Target, the DUF4259 domain-containing protein of Planctomycetes bacterium Pan216: MGTWGVENFENDDALDWVLDLEKAKDESVLVEAFDQFEKGDEEDPAGAGDCALAAAEVVAALKGNPPEDCPEEVSTWIKGRPAPPTAIVEQARRVTQQILEKSETRDLWAESEYFDAWQKTIGDLLQRLE

Starting nanobody, numbered sequentially along its chain: QVQLVESGGGLVQAGGSLRLSCAASGIISRIYKMGWYRQAPGKERELVAGIYRRSGRTYYADSVKGRFTISRDNAKNTVYLQMNSLKPEDTAVYYCAAAERGPLGKEYWGQGTQVTVSS

Structure prediction before any mutation:
């Protein structure tokens, strides 16, 4: 099973993306995830959503507001890095809001009994991105 | 629904090579990885190799690293398993598998293709 919880790092798409984060020298890896979601990924829209949510969590963590169970690899990457530029925070909020309102990621969760819990997870992320 | 069709199995001498193919069809939009498993008589089914759809990242069982290579052709929704330096212990039915993402994600299996490696 590639998804084991409602938190944004509790799936295989997010953890695979973290391997790319670990190699990244700067925040361009975050913007790339947001851009790929925004342009529409016809082949893999839910995967793009999962990666964009992981990138948004990294933005929140860079602002000083990490998720409770932040992966060690993410915490290591963030150490010593500056707060994210305002434009990146705004993009993360916009993408996160869009995923919550209308996305393939949302549709997959909406089919399950975990939808309300997932919506709360995304709402919490939006607050941590303020 | 997703259908997986394997091909390429057969009988080969130890040290030889085979290439397996698995074509996926149907509603594949939720598939996030594909891979190969094998089952020898009297043994449990085990992972051989897998590939992530989005990243293309591959992973292998220790017993086949350096000898087997998984690859994909995105245009054909097909994955391949190149098996080199085959050993008798590689003898098994090889199954293609695909996994859906999401909290209710399903797994799909091909019918299997026999690989027999003679001494």
């Amino acid at each position: 099973m590639g998804t084991w919880g409602v938190e944004n790092f509790e799936n295989d798409d997010a953890l695979d993306w973290v391997l790319d984060l670990e190699k990244a020298k700067d925040e361009s890896v975050l913007v790339e995830a947001f851009d790929q979601f925004e342009k529409g990924d016809e082949e893999d829209p839910a995967g793009a959503g999962d990666c964009a949510l992981a990138a948004a969590e990294v933005v929140a963590a860079l602002k000083g507001n990490p998720p409770e169970d932040c992966p060690e690899e993410v915490s290591t990457w963030i150490k010593g890095r500056p707060a994210p530029p305002t434009a990146i925070v705004e993009q993360a909020r916009r993408v996160t809001q869009q995923i919550l309102e209308k996305s393939e990621t949302r549709d997959l969760w909406a089919e399950s009994e975990y939808f309300d819990a997932w919506q709360k997870t995304i709402g919490d992320l939006l607050q941590r991105l303020e | 629904q997703v259908q997986l069709v394997e091909s390429g199995g057969g009988l080969v001498q130890a040290g030889g090579s085979l290439r397996l193919s698995c074509a996926a069809s149907g509603i594949i939009s939720r598939i996030y990885k594909m891979g190969w498993y094998r089952q020898a008589p009297g043994k449990e089914r085990e992972l051989v190799a897998g590939i992530y759809r989005r990243s293309g990242r591959t992973y292998y069982a220790d017993s086949v690293k350096g000898r087997f290579t998984i690859s994909r052709d995105n245009a054909k929704n097909t994955v391949y398993l190149q098996m080199n330096s085959l050993k008798p212990e590689d003898t098994a039915v090889y199954y293609c598998a695909a996994a859906e993402r999401g909290p209710l994600g399903k797994e799909y299996w091909g019918q299997g293709t026999q690989v027999t490696v003679s001494s």

All structures and effects described here come from computational prediction, not from measurement.

## Round 1: A99Q

Binder Ala99, in CDR3, has no lasting contact with the target. Under A99Q, predicted affinity rises, and the variant becomes the working design. Gln99 forms no lasting contact either, so the contacts do not explain the gain.

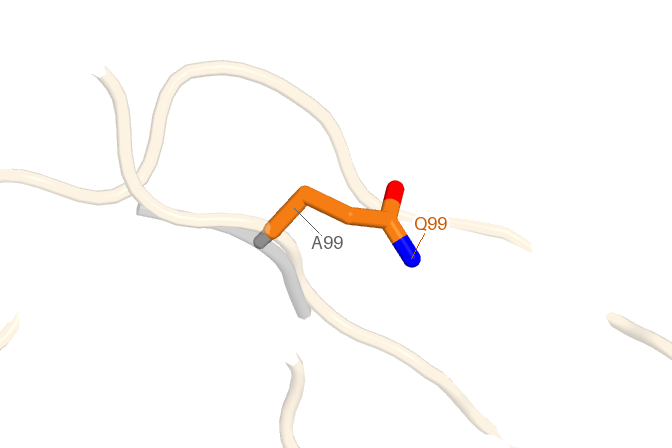
A99Q, with no target residue near enough to draw; close-ups show the old side chain in gray, the new one in orange and target residues in blue. Only one of the repeated predictions is pictured each time, with dashes for its possible hydrogen bonds; the text goes by what most predictions agree on, which may be fewer bonds.

## Round 2: G102L

Binder Gly102, in CDR3, hydrogen-bonds through its backbone to target Thr3. With G102L, modelled binding appears greatly diminished, and the replacement is dropped. No reliable binding pose emerges. The loop probably needs glycine's small size or backbone freedom to lie this close to the target.

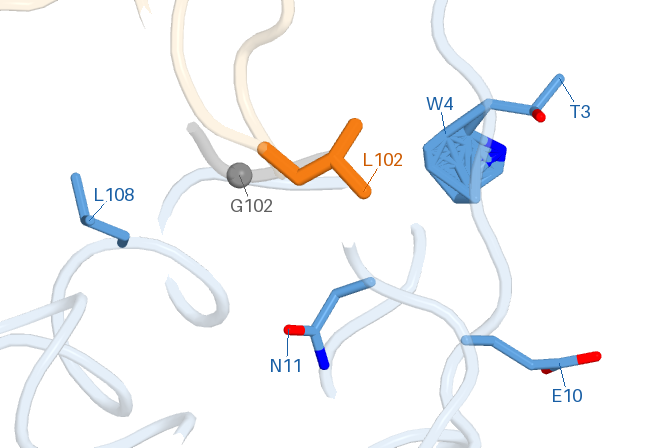
G102L with target Thr3, Trp4, Glu10, Asn11 and Leu108.

## Round 3: R54P

Binder Arg54, in CDR2, forms a salt bridge with target Asp44, hydrogen-bonds to its backbone and rests against Gly47 and Ala48. R54P is predicted to make the nanobody bind far worse and is discarded. Pro54 only grazes Asp44, and although two contacts appear elsewhere, binder Gly102 loses its bond to Thr3. Proline likely lacks the reach to cover this surface and may also distort the loop.

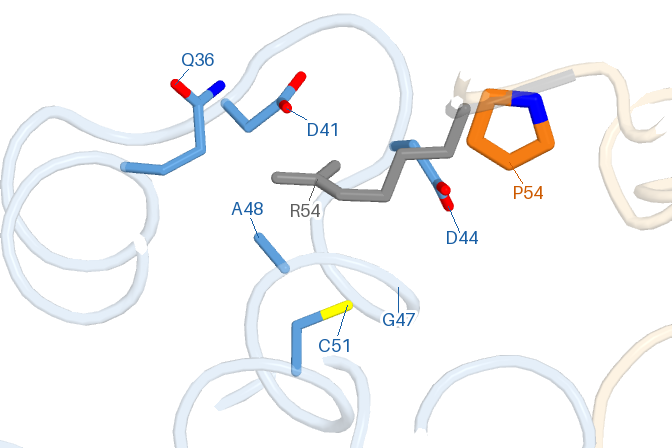
R54P with target Asp41, Asp44, Gly47 and Ala48.

## Round 4: S55R

Binder Ser55, in CDR2, hydrogen-bonds to target Asp16. S55R gives what is likely a much poorer binder than the working design, which stands. Arg55 forms salt bridges with target Asp16 and Asp20 and lies against Trp17, but binder Arg57 and Gly102 lose their hydrogen bonds to Asp16 and Thr3. Arg57 already pairs with both aspartates, so the two arginines may compete.

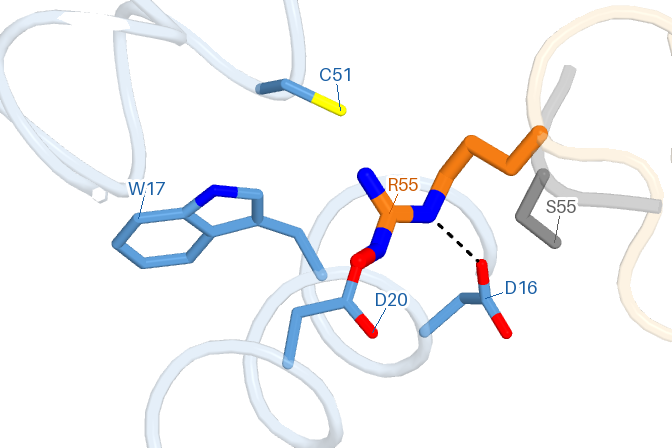
S55R with target Asp16, Trp17, Asp20 and Cys51.

## Round 5: R57H

Binder Arg57, in CDR2, pairs with target Asp16 and Asp20, bonds to the Asp16 backbone and touches Leu19. With R57H, the complex is predicted to remain about as stable, and the working design is unchanged. His57 hydrogen-bonds to both aspartates and still meets Leu19, suggesting that hydrogen bonds can stand in for salt bridges here.

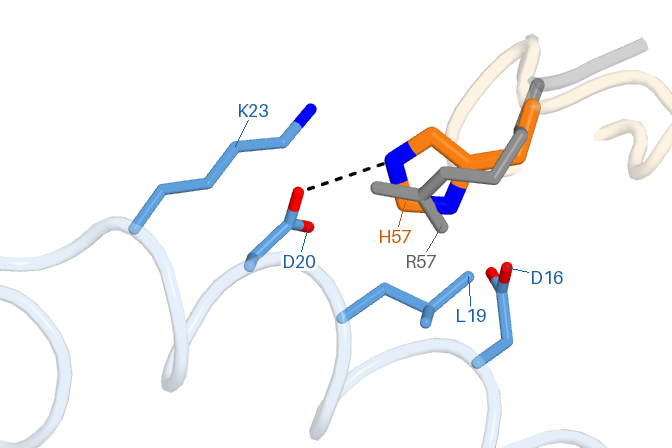
R57H with target Asp16, Leu19, Asp20 and Lys23.

## Round 6: R30S, Y32N, R54N, G102P

In CDR1, binder Arg30 contacts target Leu108 and Glu111, while Tyr32 touches Gly2 and hydrogen-bonds to Asp12. Binder Arg54 holds Asp44, and Gly102 holds Thr3. The computed verdict on these four replacements is sharply reduced binding, and none is kept. The variant has no dependable pose. Proline at 102 is a plausible cause, given round 2, but its effect is not isolated.

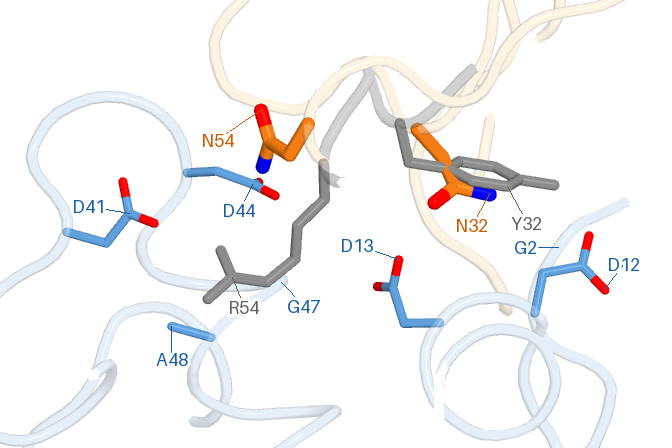
R54N and Y32N, overlaid on the earlier pose, with target Gly2, Asp12, Asp44 and Gly47.

## Round 7: S55D

S55D replaces the binder serine that hydrogen-bonds to target Asp16. Predicted affinity falls steeply, so Ser55 stays. The model cannot place the variant with confidence, probably because the new carboxylate would face another on Asp16 and be repelled.

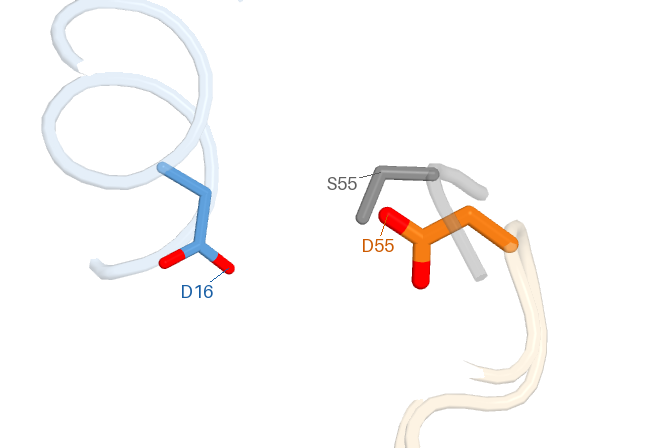
S55D with target Asp16.

## Round 8: Y32F, R54K, R101F, L104P

Binder Tyr32 and Arg54 engage target Asp12 and Asp44, respectively. In CDR3, Arg101 bridges target Asp13 and Asp44 and touches Ala46 and Leu108, while Leu104 lies against Glu111 and Ser112. In the presence of all four replacements, modelled binding appears severely diminished, and the set is rejected. No trustworthy pose results. Removing the Arg101 charge from an acidic site may contribute, though the four effects cannot be separated.

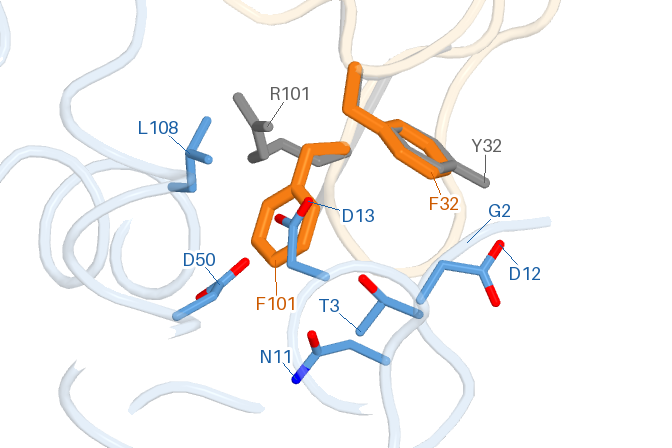
R101F and Y32F, overlaid on the earlier pose, with target Gly2, Asp12, Asp13 and Asp50.

## Round 9: Y32T, K33R, Y52F, R57H

In CDR1, binder Tyr32 hydrogen-bonds to target Asp12, and Lys33 forms a salt bridge with it. In CDR2, Tyr52 rests on target Asp16, and Arg57 pairs with Asp16 and Asp20. Together, the replacements are predicted to make the nanobody bind better, and all four enter the working design.

Thr32 keeps the hydrogen bond to Asp12, Arg33 adds close packing to the salt bridge, and Phe52 covers both Asp12 and Asp16. His57 retains Leu19 and a hydrogen bond to Asp20. Binder Arg54 shifts from Gly47 and Ala48 to pair with Asp16 and Asp20, and Gln99 now bonds to the backbone of target Met1. A closer fit around Asp12 may explain the gain, but no single replacement can be credited.

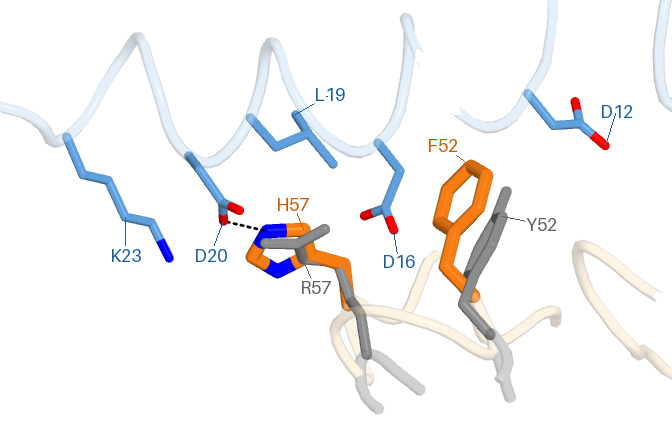
R57H and Y52F with target Asp12, Asp16, Leu19 and Asp20.

## Round 10: P103Y

Binder Pro103, in CDR3, nestles against target Leu108, Trp109 and Ser112. P103Y yields what is likely a far poorer binder and is not retained. Tyr103 keeps Trp109 but otherwise moves to Thr3, Trp4 and Tyr114, and binder Phe52 loses Asp12. A compact, rigid ring probably sets the loop in a way that tyrosine cannot.

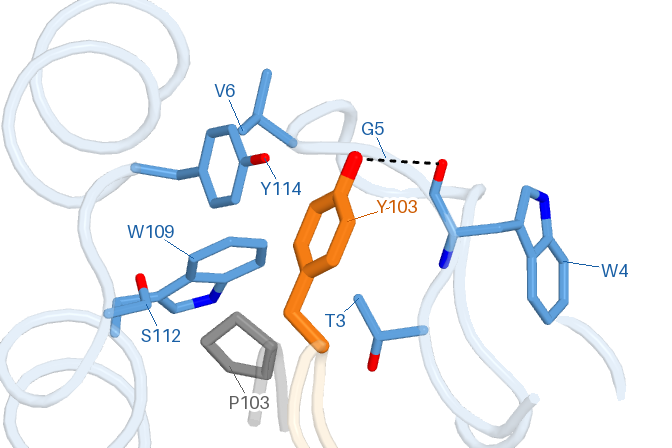
P103Y with target Thr3, Trp4, Trp109, Ser112 and Tyr114.

## Round 11: R54D, H57R, R101I, L104Y

Binder Arg54 pairs with target Asp16 and Asp20, and His57 contacts Leu19 and Asp20. Arg101 bridges target Asp13, Asp44 and Asp50, and Leu104 touches Glu111 and Ser112. Owing to these replacements, the complex is predicted to weaken greatly, and they are dropped. No convincing pose is found. Reversing one positive charge and removing another likely suits this acidic surface poorly, even with arginine restored at 57.

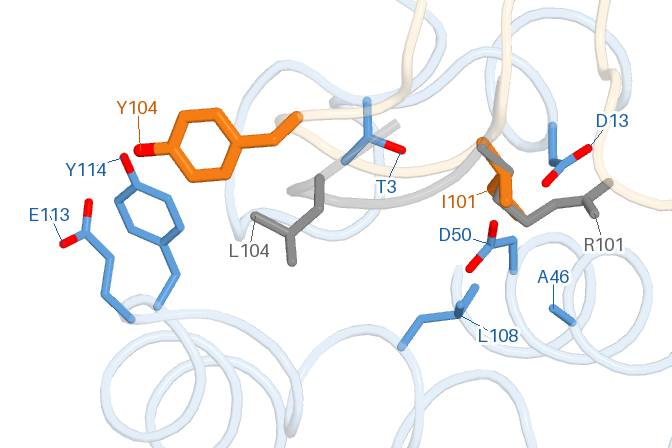
R101I and L104Y, overlaid on the earlier pose, with target Asp13, Asp50, Leu108 and Glu113.

## Round 12: R54F

Besides its salt bridges to target Asp16 and Asp20, binder Arg54 touches Cys51. The computed verdict on R54F is essentially unchanged binding, and Arg54 stays. Phe54 lies across target Glu42, Asp44, Gly47, Ala48 and Cys51, while binder His57 gains a hydrogen bond to Asp16. Broad packing seems able to substitute for charge at this position.

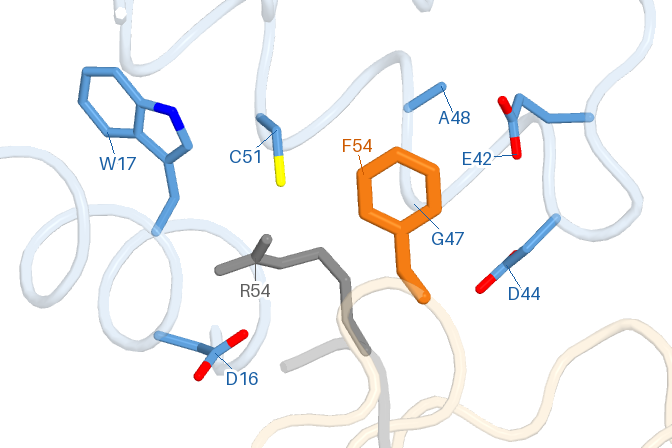
R54F with target Glu42, Asp44, Gly47, Ala48 and Cys51.

## Round 13: E107W

Binder Glu107, in CDR3, hydrogen-bonds to the backbone of target Met1. Under E107W, predicted affinity declines, and Glu107 is kept. Trp107 merely brushes Met1, and new contacts from binder Phe52 to Leu15 and Gln99 to Gly2 apparently do not compensate. The bulky ring may fit this polar spot poorly.

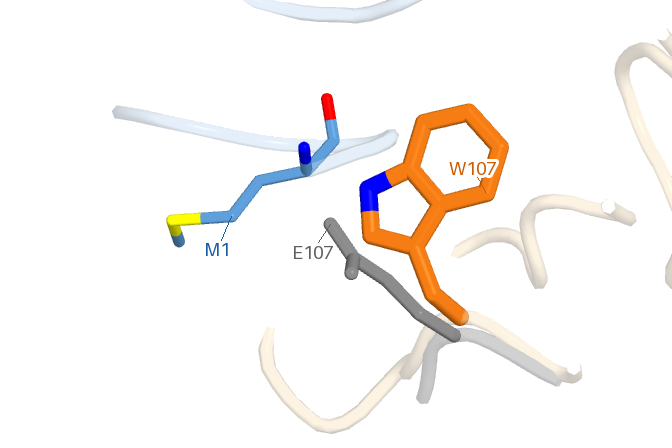
E107W with target Met1.

## Round 14: R30K, T32L, S55M, R101S

Binder Arg30 touches target Leu108, Thr32 and Ser55 hydrogen-bond to Asp12 and Asp16, respectively, and Arg101 bridges three aspartates. With the four replacements, modelled binding appears much diminished, and none is carried forward. Lys30 keeps Leu108, but Leu32 and Met55 pack without hydrogen bonds, and Ser101 scarcely reaches the target. Binder Arg54 switches to Asp41 and Asp44. The combined loss of polar contacts is the likely cause.

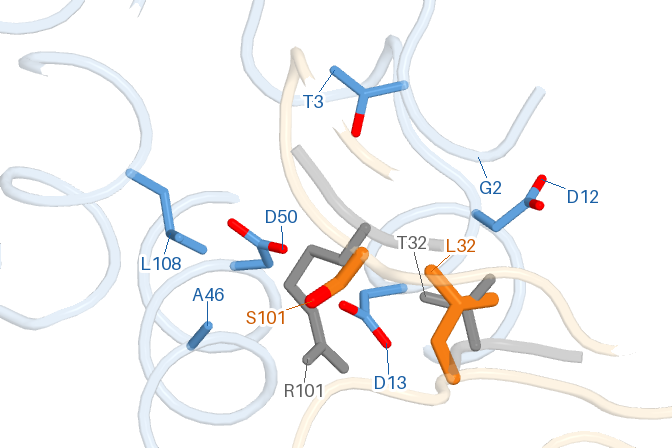
R101S and T32L with target Asp12, Asp13, Ala46, Asp50 and Leu108.

## Round 15: R30H, S55R

Binder Arg30 rests on target Leu108, and Ser55 hydrogen-bonds to Asp16. The pair of replacements is predicted to improve binding, and both join the working design. His30 keeps Leu108. Arg55 bonds through its backbone to target Asp16, lies along Trp17 and forms a salt bridge with Asp20. Binder Arg54 leaves Asp16 and Asp20 for Asp41 and Asp44, and Glu107 loses its bond to Met1.

S55R alone fared badly in round 4, when position 57 held arginine. With histidine there, Arg55 may no longer face competition, although R30H and the other intervening replacements could also matter.

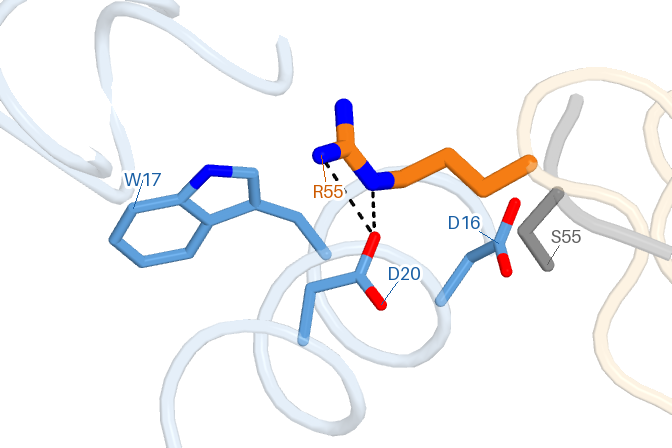
S55R with target Asp16, Trp17 and Asp20.

## Round 16: F52L, R55L, Q99M, L104W

Binder Phe52 covers target Asp12 and Asp16, Arg55 pairs with Asp20, Gln99 bonds to Met1, and Leu104 touches Glu111 and Ser112. These replacements give what is likely a far poorer binder, so the working design stands. Leu52 keeps its contacts, but Leu55 loses the salt bridge, Met99 loses the hydrogen bond, and Trp104 shifts to Ser112 and Glu113. Binder Pro103 trades Leu108 for Tyr114. Lost polar pairing and a displaced CDR3 may both contribute.

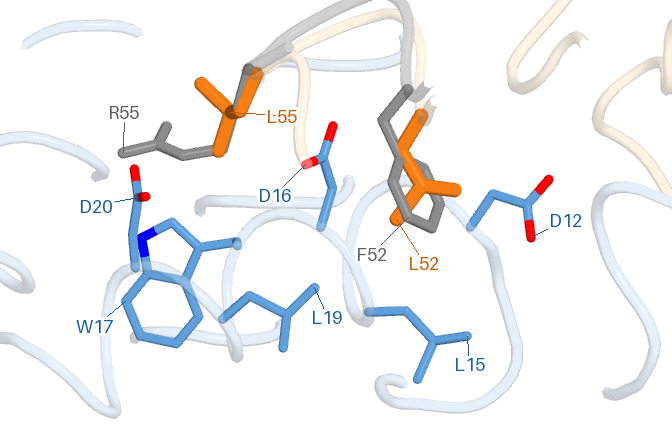
R55L and F52L with target Asp12, Asp16, Trp17 and Asp20.

## What the predictions favor

The best design, from round 15, carries R30H, Y32T, K33R, Y52F, S55R, R57H and A99Q. It has a confidently modelled interface and is predicted to bind far better than the starting nanobody.

Final sequence: QVQLVESGGGLVQAGGSLRLSCAASGIISHITRMGWYRQAPGKERELVAGIFRRRGHTYYADSVKGRFTISRDNAKNTVYLQMNSLKPEDTAVYYCAAQERGPLGKEYWGQGTQVTVSS

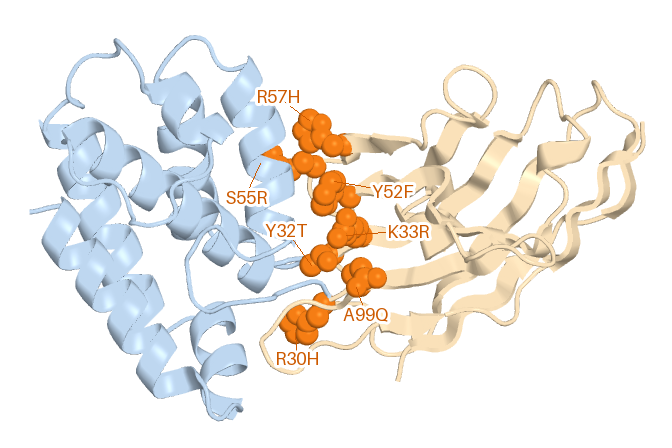
The final complex, with the target in pale blue, the binder in pale orange and side chains that differ from the start as orange spheres.

The predictions favor positive charges and hydrogen-bond donors spread over the target's aspartates. Binder Thr32 and Arg33 meet Asp12, Arg55 and His57 meet Asp16 and Asp20, and Arg101 bridges Asp13, Asp44 and Asp50. Every variant lacking Arg101 fares far worse, although it is never replaced alone. Position 54 favors a large side chain, either arginine or phenylalanine.

Close packing completes the interface. Binder Phe52 covers Asp12 and Asp16, His30 touches Leu108, and the compact Gly102, Pro103 and Leu104 segment fits against Thr3 and the target surface from Leu108 to Ser112. Glutamine is preferred to alanine at 99 and ends up bonded to Met1.

The predictions argue against bulky side chains at binder positions 102, 103 and 107, proline at 54, an acidic residue at 55 and, more tentatively, arginines at both 55 and 57.